# An antibody Fv against a nitrite reductase small subunit

One target arginine stood out at this site, met by both antibody chains with hydrogen bonds, packing and a salt bridge. It belonged to the small subunit of assimilatory nitrite reductase [NAD(P)H] from Planctomycetia.

Target sequence: MGEWRYLCRVDEVPEGRGRTVDAAGARLAVVRDGEIVAVFFDRCPHAGGSLGSGWIEEGELLCPLHRWRFRLRDGRCTTMPGSSANLVESRVEGGEVWGRIGEG

Starting Fv: VH: QVQLPESGPRLVKPSETLSLTCSVSGESISNKYVYWTWIRQHPGKGLEWIGNIYFDGITFYSPSLKTRLTISIDTSKNQFYLRLNSATAADTAVYYCARNGAEKGGDGYIYRGVDVWGQGTTVTVSS VL: DIVMTQSPLSLPVTPGEPASISCRSSQSRRSKYPSRFFDWYLQKPGQSPQLLIYLISNRASGVPDRFSGSGSGTYFTLKISRVEAEDVGVYYCMQLTSTTDTFGQGTKVEIK

The two are predicted to dock like this:
């Protein structure tokens, strides 16, 4: 259970790419594919690559370190089934991206 | 200063297993940010990717070689290996081991390409 | 199966002049965003290959700024603004997917 935190504006996230945001003591990846916005903890589960530095390819997020692919909807890895990126519950409201982060 | 000498038999008989070792020096093979690759070059021809292996033993193989191919890693010896079963004359080539590098960017580590190559070793498959 | 097609396959050059090598991927054009995992390599005579450009346009360490890479869609280009004699050799493009790497067939650059 966490609290909603402002992360960034949608227009600060490059189309088909992502950016990193520090919020509530965590580094997050905010990524955008058209109208779809997804938020993850930034660290790729394989070897710790920055997901916010990654790219979208065919509707999936690619880690820029080792090219592992993750679904935006649920974070499941399609390169190595059984692995997942850590999806953060998020919403877009008034052009702003919010994430549900942290338990005190 | 990272060096990747290849070693193994230079002559392999048809139907036997082609086996090569890459000895990594100047860097730990357990570095999670990089990964290790075999590439070959047939006489008078271009480069062909064989496969790669990560610090955790995960591999990806060329589809054309996959059924005959095993790449493995031994972190205690700082080495990784190529085994290609059922060799034929078509496997005659120079074999390179190589490193896919990584660099720290502003937000984390990213892919840097195949930035370190061994000197290559010629393997001939012939009766 | 990605096929990388390089053009030209042979490129005679005069030192001091520009040169350009292209590479076309057979990757599906239905991708909304092009793959960024695309590299260039040079193999000088008698040597192992060396990295020139990674991720379309980043020069590897020690590579002179006369080399540049670009790409859009399935079409990628390596340019040399002023060719020097040490630039001779075979140039290879490479595209990487999440699970496979594919080299082009090579472009031989030589002094005419």
């Amino acid at each position: 259970m966490g609290e909603w935190r402002y992360l960034c504006r949608v227009d600060e996230v490059p189309e088909g790419r992502g950016r990193t945001v520090d919020a509530a003591g965590a580094r997050l990846a905010v990524v955008r594919d058209g109208e779809i916005v997804a938020v993850f903890f930034d660290r790729c589960p394989h070897a710790g690559g920055s997901l916010g530095s990654g790219w979208i390819e065919e509707g999936e997020l690619l880690c820029p370190l080792h090219r592992w692919r993750f679904r935006l909807r649920d974070g499941r890895c399609t390169t190595m089934p059984g692995s997942s990126a850590n999806l953060v519950e998020s919403r877009v409201e008034g052009g702003e991206v919010w994430g549900r982060i942290g338990e005190g | 200063q990272v060096q990747l000498p290849e070693s193994g038999p230079r002559l392999v008989k048809p139907s036997e297993t082609l086996s090569l070792t890459c000895s990594v020096s100047g860097e730990s093979i357990s570095n999670k940010y990089v990964y290790w690759t075999w590439i070959r070059q047939h006489p008078g021809k271009g480069l062909e990717w064989i496969g790669n292996i990560y610090f955790d033993g995960i591999t990806f193989y060329s589809p054309s070689l996959k059924t005959r191919l095993t790449i493995s890693i031994d972190t205690s010896k700082n080495q990784f290996y190529l085994r290609l079963n059922s060799a034929t004359a078509a496997d005659t080539a120079v074999y390179y081991c190589a490193r896919n590098g990584a660099e720290k960017g502003g937000d984390g580590y990213i892919y840097r390409g195949v930035d370190v190559w061994g000197q290559g070793t010629t393997v001939t498959v012939s009766s | 199966d990605i096929v990388m097609t390089q053009s030209p396959l042979s490129l005679p050059v005069t030192p001091g002049e520009p040169a350009s090598i292209s590479c076309r991927s057979s990757q599906s054009r239905r991708s909304k965003y092009p793959s960024r995992f695309f590299d260039w390599y040079l193999q000088k005579p008698g040597q192992s290959p060396q990295l020139l450009i990674y991720l379309i346009s980043n020069r590897a360490s020690g590579v002179p700024d006369r080399f540049s890479g670009s790409g859009s869609g399935t079409y990628f280009t390596l340019k040399i603004s002023r060719v020097e004699a040490e630039d001779v050799g075979v140039y290879y493009c490479m595209q990487l997917t999440s699970t496979t790497d594919t080299f082009g067939q090579g472009t031989k650059v030589e002094i005419k």

That arginine, Arg67, followed Pro64, Leu65 and His66 in a stretch the antibody loops surrounded. Antibody residues are marked heavy or light and numbered sequentially along each chain; unmarked residues are the target's. All structures and binding outcomes here were computed, and none was measured.

## Heavy p.Asp107Tyr

With tyrosine replacing this CDR-H3 aspartate, computed binding went up. Heavy Asp107 had hydrogen-bonded to Thr20 and rested against it. The tyrosine gave up the bond but lay against both Thr20 and Arg27, and its broader surface probably repaid the loss. This variant became the incumbent, the design to beat.

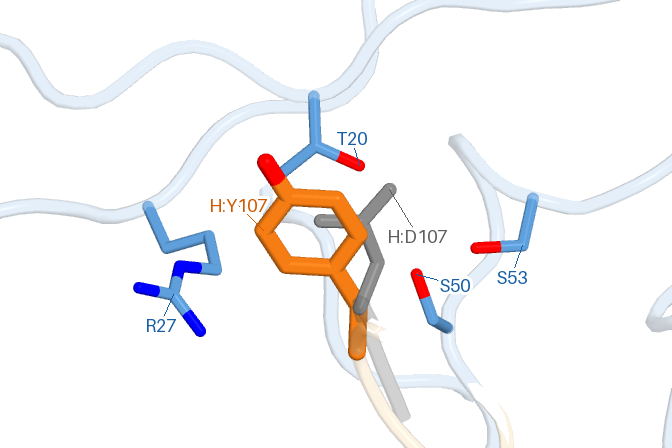
Heavy p.Asp107Tyr, with the old side chain gray, the new one orange, and target Thr20, Arg27, Ser50 and Ser53 blue. Here and below, any dashes link polar atoms that lie close in one sampled model; the text follows the consensus of the predictions, so the two can differ.

## Heavy p.Tyr54His + heavy p.Tyr111Gly + light p.Arg36Leu

Computed binding went down with these three substitutions. In CDR-H2, heavy Tyr54 had touched His46 and His66, whereas the smaller histidine reached only His66. Heavy Gly111 kept the backbone hydrogen bond to Pro64. In CDR-L1, light Leu36 removed a positive charge beside Arg17 but lost the packing with Trp55 and a backbone bond to Glu57. Heavy Phe60 also left Thr79 and Met80, so lost packing may have outweighed any electrostatic relief.

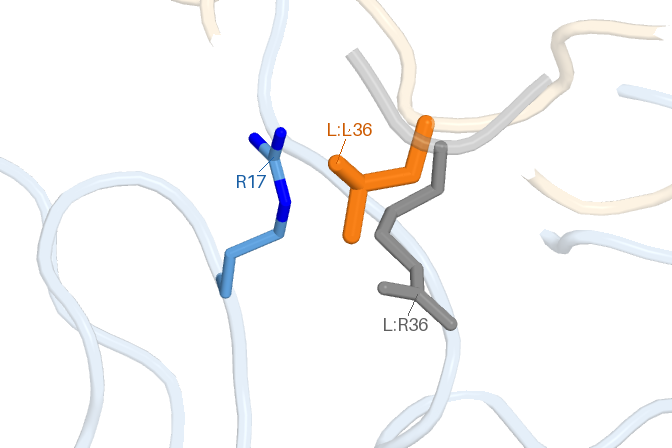
Light p.Arg36Leu beside Arg17, with the old binder laid onto the new pose.

## Heavy p.Tyr33Leu + heavy p.Tyr107Leu + light p.Phe37Tyr

This combination sent computed binding far down. In the incumbent, the heavy Tyr33 backbone bonded to His66, heavy Tyr107 covered Thr20 and Arg27, and light Phe37 nestled among Trp55, Leu62, Pro64 and Arg67. The variant could not be placed reliably on the target, leaving no new contacts to interpret.

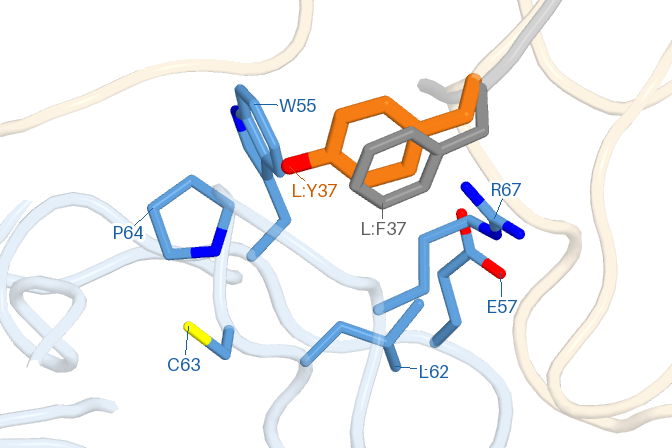
Light p.Phe37Tyr among Trp55, Leu62, Pro64 and Arg67, with the variant laid onto the earlier pose.

## Heavy p.Tyr35His + heavy p.Ala102Val + light p.Arg36Gly

Together these substitutions lowered computed binding sharply. Heavy Tyr35 in CDR-H1 had leaned on His66 and hydrogen-bonded to Arg67; histidine only grazed Leu65 and Arg67. Heavy Val102, like the alanine, hardly reached Leu65. Light Gly36 made a backbone bond to Arg17 but abandoned Trp55 and Glu57. Either shortened side chain could have contributed.

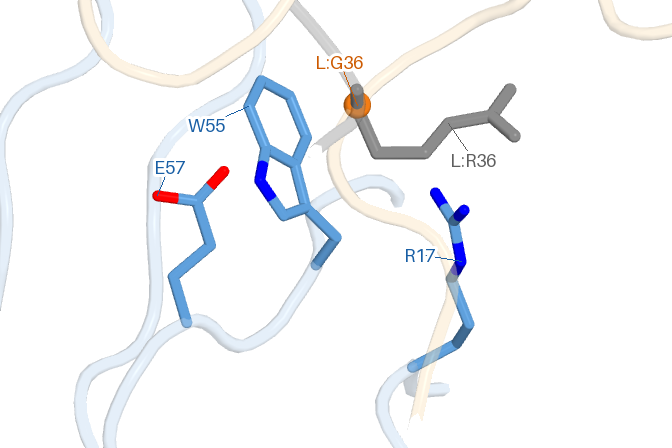
Light p.Arg36Gly with Arg17, Trp55 and Glu57.

## Heavy p.Tyr111Gly

Glycine alone at heavy 111 left computed binding about level. The bond to Pro64 joined backbone to backbone and survived, which probably explains why the ring was dispensable. Heavy Tyr109 lost its packing with Leu65, while light Ser31 settled against Glu58. The incumbent stayed.

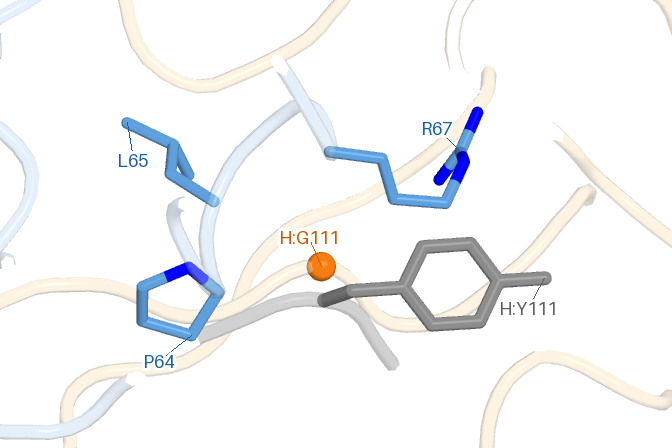
Heavy p.Tyr111Gly with Pro64, Leu65 and Arg67.

## Heavy p.Val34Ala + heavy p.Tyr111Pro + light p.Tyr33Leu

Computed binding fell with this set. Heavy 34 only brushed His66 before and after. Heavy Pro111 lay against Pro64 and Leu65 but lost the backbone bond, consistent with proline's lack of an amide hydrogen. Light Tyr33 had hydrogen-bonded to Glu15, Asp33 and the Gly34 backbone while resting on Gly16 and Ile56; leucine met Arg17 instead. The pose shifted too, further obscuring the cause.

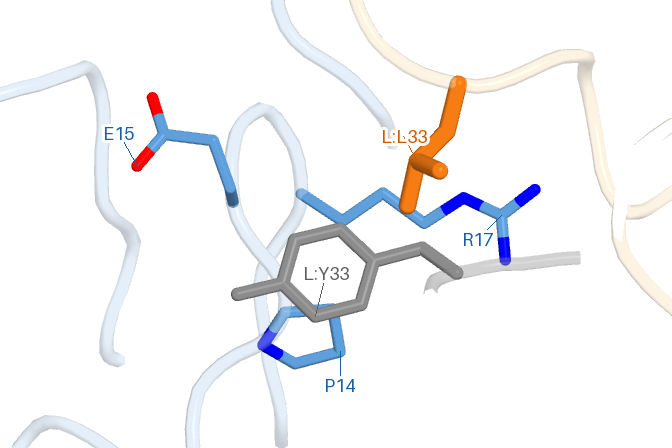
Light p.Tyr33Leu near Pro14, Glu15 and Arg17, with the old binder laid onto the new pose.

## Heavy p.Asp56Glu

Lengthening this CDR-H2 acid made no clear difference to computed binding. Both carboxylates hydrogen-bonded to His46, suggesting that either reach would serve. The substitution was not retained.

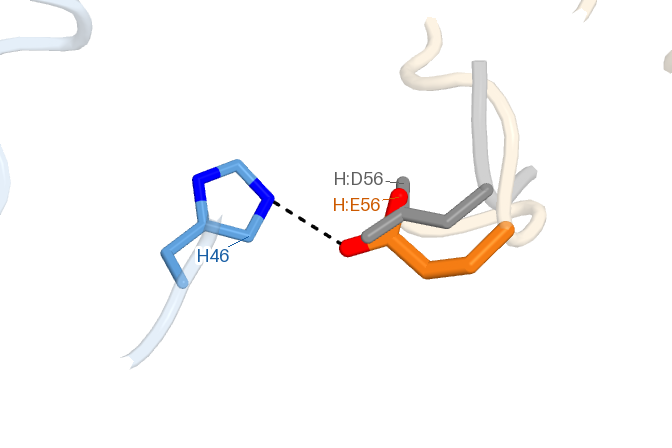
Heavy p.Asp56Glu beside His46.

## Heavy p.Tyr33Met + heavy p.Tyr54Leu + light p.Ser98Glu

Here computed binding went down steeply. Heavy Met33 kept the backbone bond to His66, and heavy Leu54 still touched His46 and His66. In CDR-L3, light Glu98 remained against Arg67, Arg69 and Thr79 but lost the serine's hydrogen bond to Thr79. Such modest contact changes did not explain so large a fall.

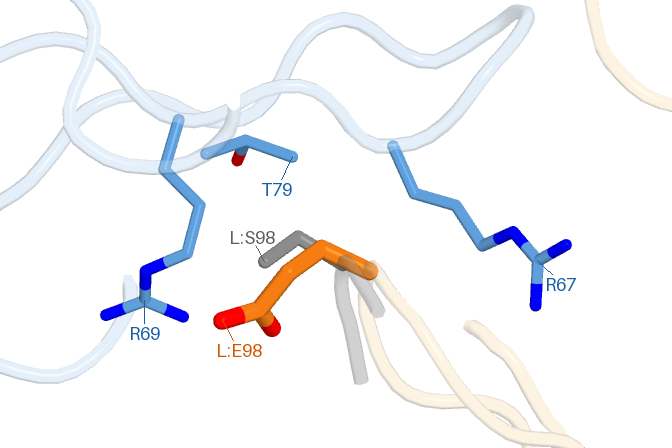
Light p.Ser98Glu with Arg67, Arg69 and Thr79.

## Heavy p.Ile110Met

With methionine at heavy 110, computed binding held roughly steady. Isoleucine had rested on Pro64, and the longer chain reached Trp55 as well. The cost of ordering a flexible side chain may have cancelled the extra contact. The incumbent was unchanged.

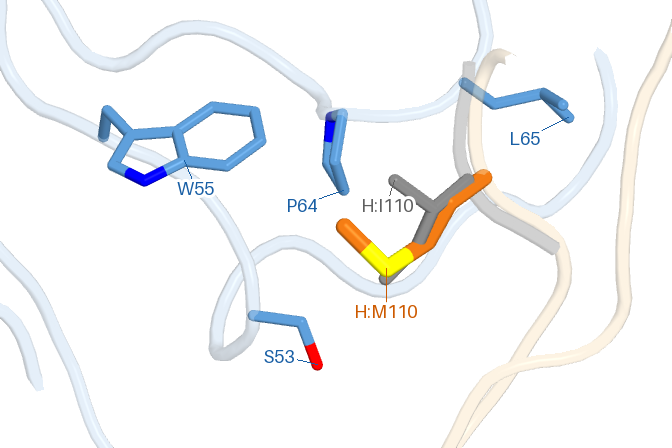
Heavy p.Ile110Met with Ser53, Trp55, Pro64 and Leu65.

## Heavy p.Tyr109Thr

Threonine at this CDR-H3 position brought computed binding down. Both residues contacted Leu65, but a small polar side chain presumably covered the leucine less well than an aromatic ring. Because the substitution came alone, the loss could be assigned to it.

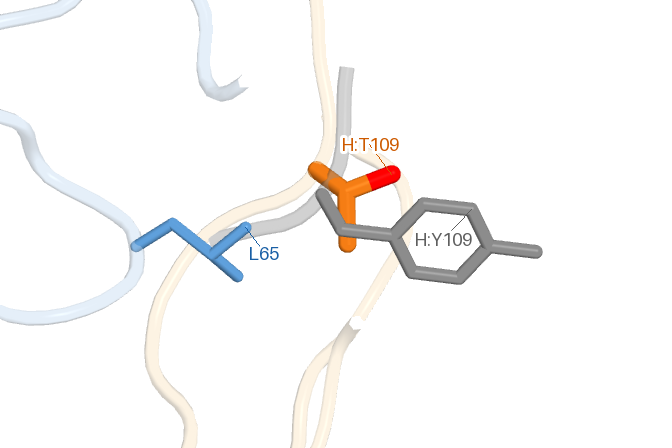
Heavy p.Tyr109Thr beside Leu65.

## Heavy p.Asp56Glu + heavy p.Tyr111Gly + light p.Ser35Leu

Computed binding went up with these substitutions, and all three entered the incumbent. Heavy Glu56 kept the bond to His46, and heavy Gly111 the backbone bond to Pro64. Light Ser35 had by now only skimmed Glu57, whereas leucine packed against it. Elsewhere, light Asp101 lost its salt bridge to Arg67.

Each heavy substitution had been neutral alone, which points toward the leucine, perhaps covering the glutamate's aliphatic stem. It was never tried separately, however, so a joint effect remained possible.

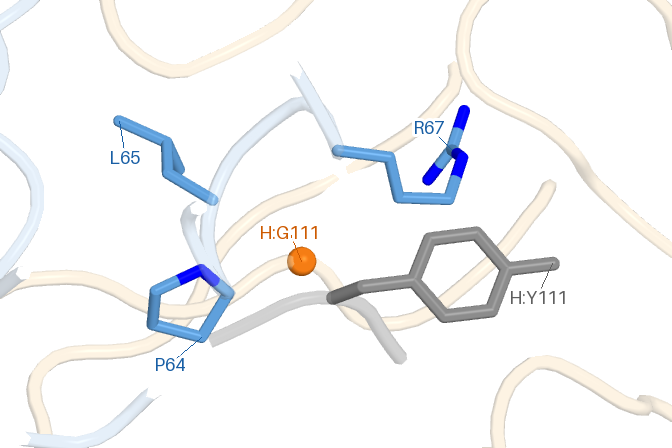
Heavy p.Tyr111Gly near Pro64, Leu65 and Arg67.

## Heavy p.Tyr33Asp + heavy p.Tyr107Asp + light p.Tyr33Arg

Exchanging three tyrosines for charged residues took computed binding far below the new incumbent's. Heavy Asp33 kept the backbone bond to His66. Heavy Asp107 regained the Thr20 bond but lost Arg27, undoing the earlier gain. Light Arg33 retained only Gly16 from the tyrosine's network. Nearby, light Lys32 lost its salt bridge to target Asp33 and light Leu35 left Glu57, so the damage was plausibly shared.

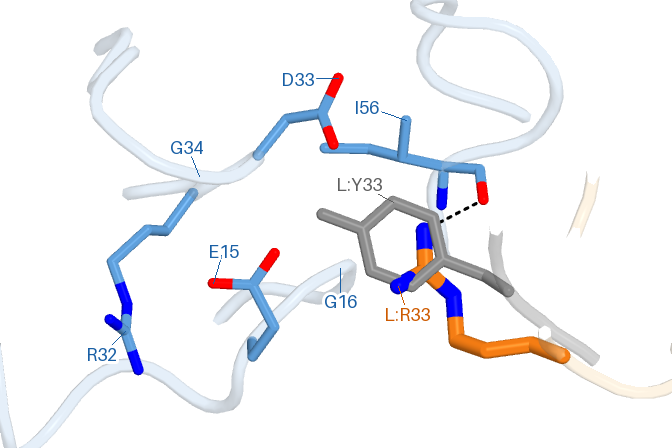
Light p.Tyr33Arg with target Glu15, Gly16, Asp33, Gly34 and Ile56.

## Heavy p.Tyr33Phe + heavy p.Tyr109Val + light p.Tyr33Phe

Computed binding dropped greatly with these nonpolar replacements. Heavy Phe33 added contact with Ala47, and heavy Val109 kept Leu65 while gaining packing and a backbone bond with Gly48. Light Phe33, lacking the hydroxyl, left Glu15 and Asp33 for Trp55, and the pose moved. That hydroxyl may have helped hold CDR-L1 in place, although this variant did not isolate it.

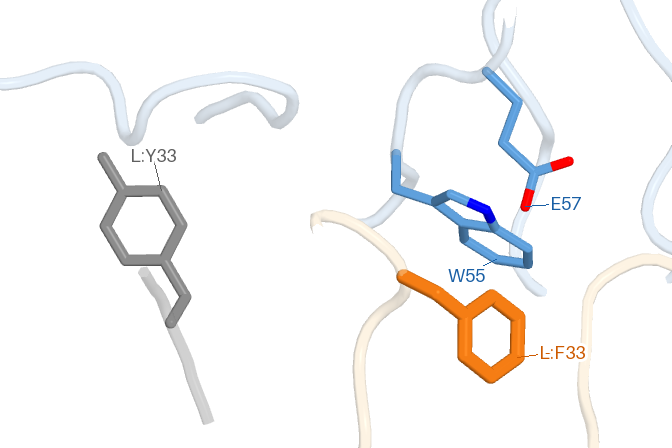
Light p.Tyr33Phe near Trp55 and Glu57, with the old binder laid onto the new pose.

## Heavy p.Phe60Ile + light p.Tyr33Arg + light p.Phe38Leu

This trio lowered computed binding. Heavy Phe60 had spanned Thr79 and Met80, but isoleucine reached only Met80. Light 38 had no lasting target contact in either form. Light Arg33 now formed salt bridges with Glu15 and Asp33, yet lost Ile56 and the Gly34 bond. Light Lys32 again parted from target Asp33, and light Leu35 from Glu57. The new charge pairs apparently could not cover these losses.

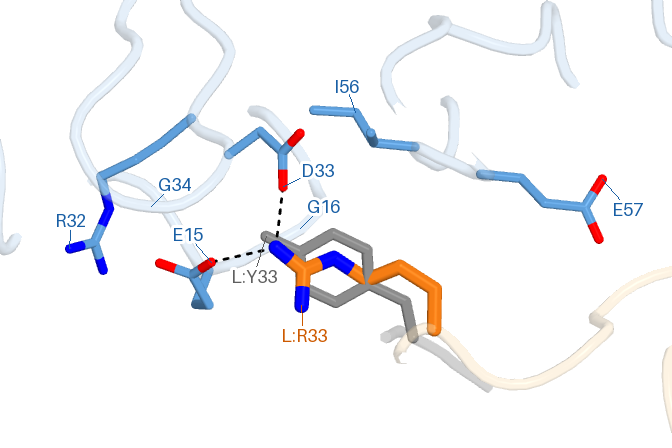
Light p.Tyr33Arg with target Glu15, Gly16, Asp33, Ile56 and Glu57.

## Heavy p.Gly111Ala + light p.Tyr33Arg + light p.Phe37Tyr

With these changes, computed binding went down. Heavy Ala111 preserved the Pro64 bond, and light Tyr37 added packing with Pro64 and a hydrogen bond to its backbone. Light Arg33 again traded the tyrosine's network for salt bridges to Glu15 and Asp33, while light Lys32 lost its own. That trade was a plausible cause, though light Tyr37 could not be cleared.

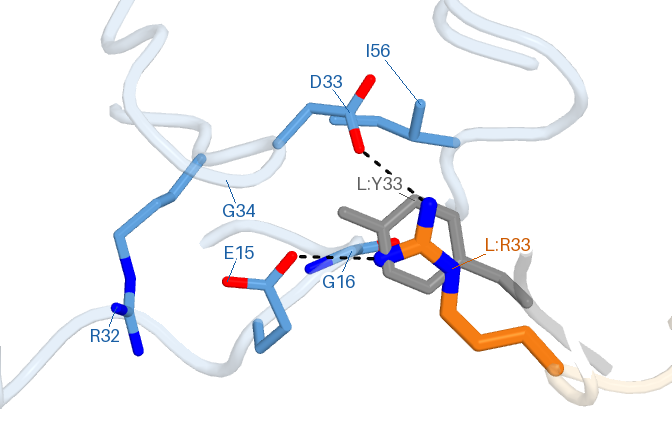
Light p.Tyr33Arg among target Glu15, Gly16, Arg32, Asp33, Gly34 and Ile56.

## Heavy p.Lys32Met + heavy p.Tyr35His + light p.Ser98Trp

Computed binding fell a long way in this variant. Heavy Met32 removed a positive charge near Arg43 but loosened contact with Ala47. Heavy His35 scarcely reached His66 and Arg67, both of which the tyrosine had engaged. Light Trp98 touched Arg69 and Thr79 but lost the Arg67 packing and the Thr79 bond. Light Asp101 recovered its salt bridge to Arg67, evidently without compensating.

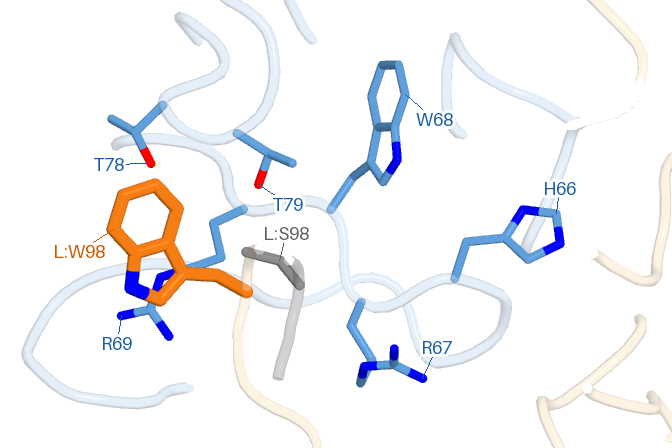
Light p.Ser98Trp with Arg67, Trp68, Arg69 and Thr79.

## The final design and what the target wants

The best design carried heavy p.Asp56Glu + heavy p.Asp107Tyr + heavy p.Tyr111Gly + light p.Ser35Leu. Its computed binding was far above the starting design's, and its interface was confidently predicted.

Final Fv: VH: QVQLPESGPRLVKPSETLSLTCSVSGESISNKYVYWTWIRQHPGKGLEWIGNIYFEGITFYSPSLKTRLTISIDTSKNQFYLRLNSATAADTAVYYCARNGAEKGGYGYIGRGVDVWGQGTTVTVSS VL: DIVMTQSPLSLPVTPGEPASISCRSSQSRRSKYPLRFFDWYLQKPGQSPQLLIYLISNRASGVPDRFSGSGSGTYFTLKISRVEAEDVGVYYCMQLTSTTDTFGQGTKVEIK

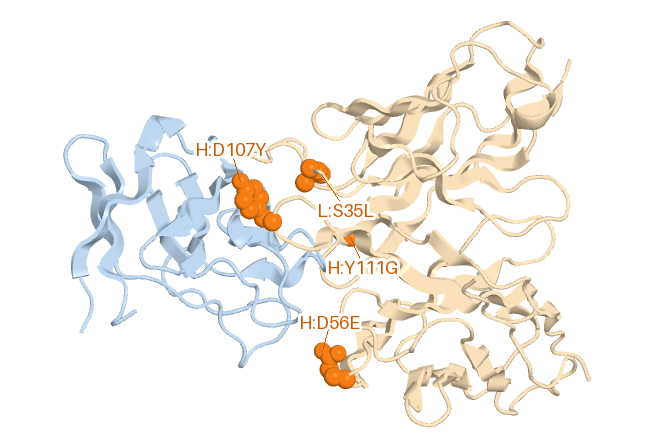
The final complex, with the target pale blue, the binder pale orange and side chains that differ from the start as orange spheres.

The predictions favored aromatic cover around the target's Pro64 to Arg67 stretch: heavy Tyr35 and heavy Tyr54 at His66, heavy Tyr109 on Leu65, and light Phe37 against Trp55, Leu62 and Arg67. Heavy Phe60 extended that cover to Thr79 and Met80. The cleanest evidence was for tyrosine over threonine at heavy 109, and for tyrosine over aspartate at heavy 107, facing Thr20 and Arg27.

They also favored light Tyr33, offering both ring and hydroxyl to the acidic Glu15 and Asp33 patch, a small hydrogen-bonding residue at light 98, and probably leucine at light 35, though these preferences came from combined substitutions. Heavy 56 accepted either acid, heavy 110 isoleucine or methionine, and heavy 111 tyrosine or glycine with its backbone bond intact.

The changes to avoid, on these predictions, were histidine at heavy 35, proline at heavy 111, and replacement of light Tyr33, light Arg36 or heavy Tyr33. Each appeared only in combinations that lowered computed binding, and for heavy Tyr33 the contacts did not show why. Removing a like-charge pairing or adding a salt bridge never sufficed when established packing and hydrogen bonds were lost with it.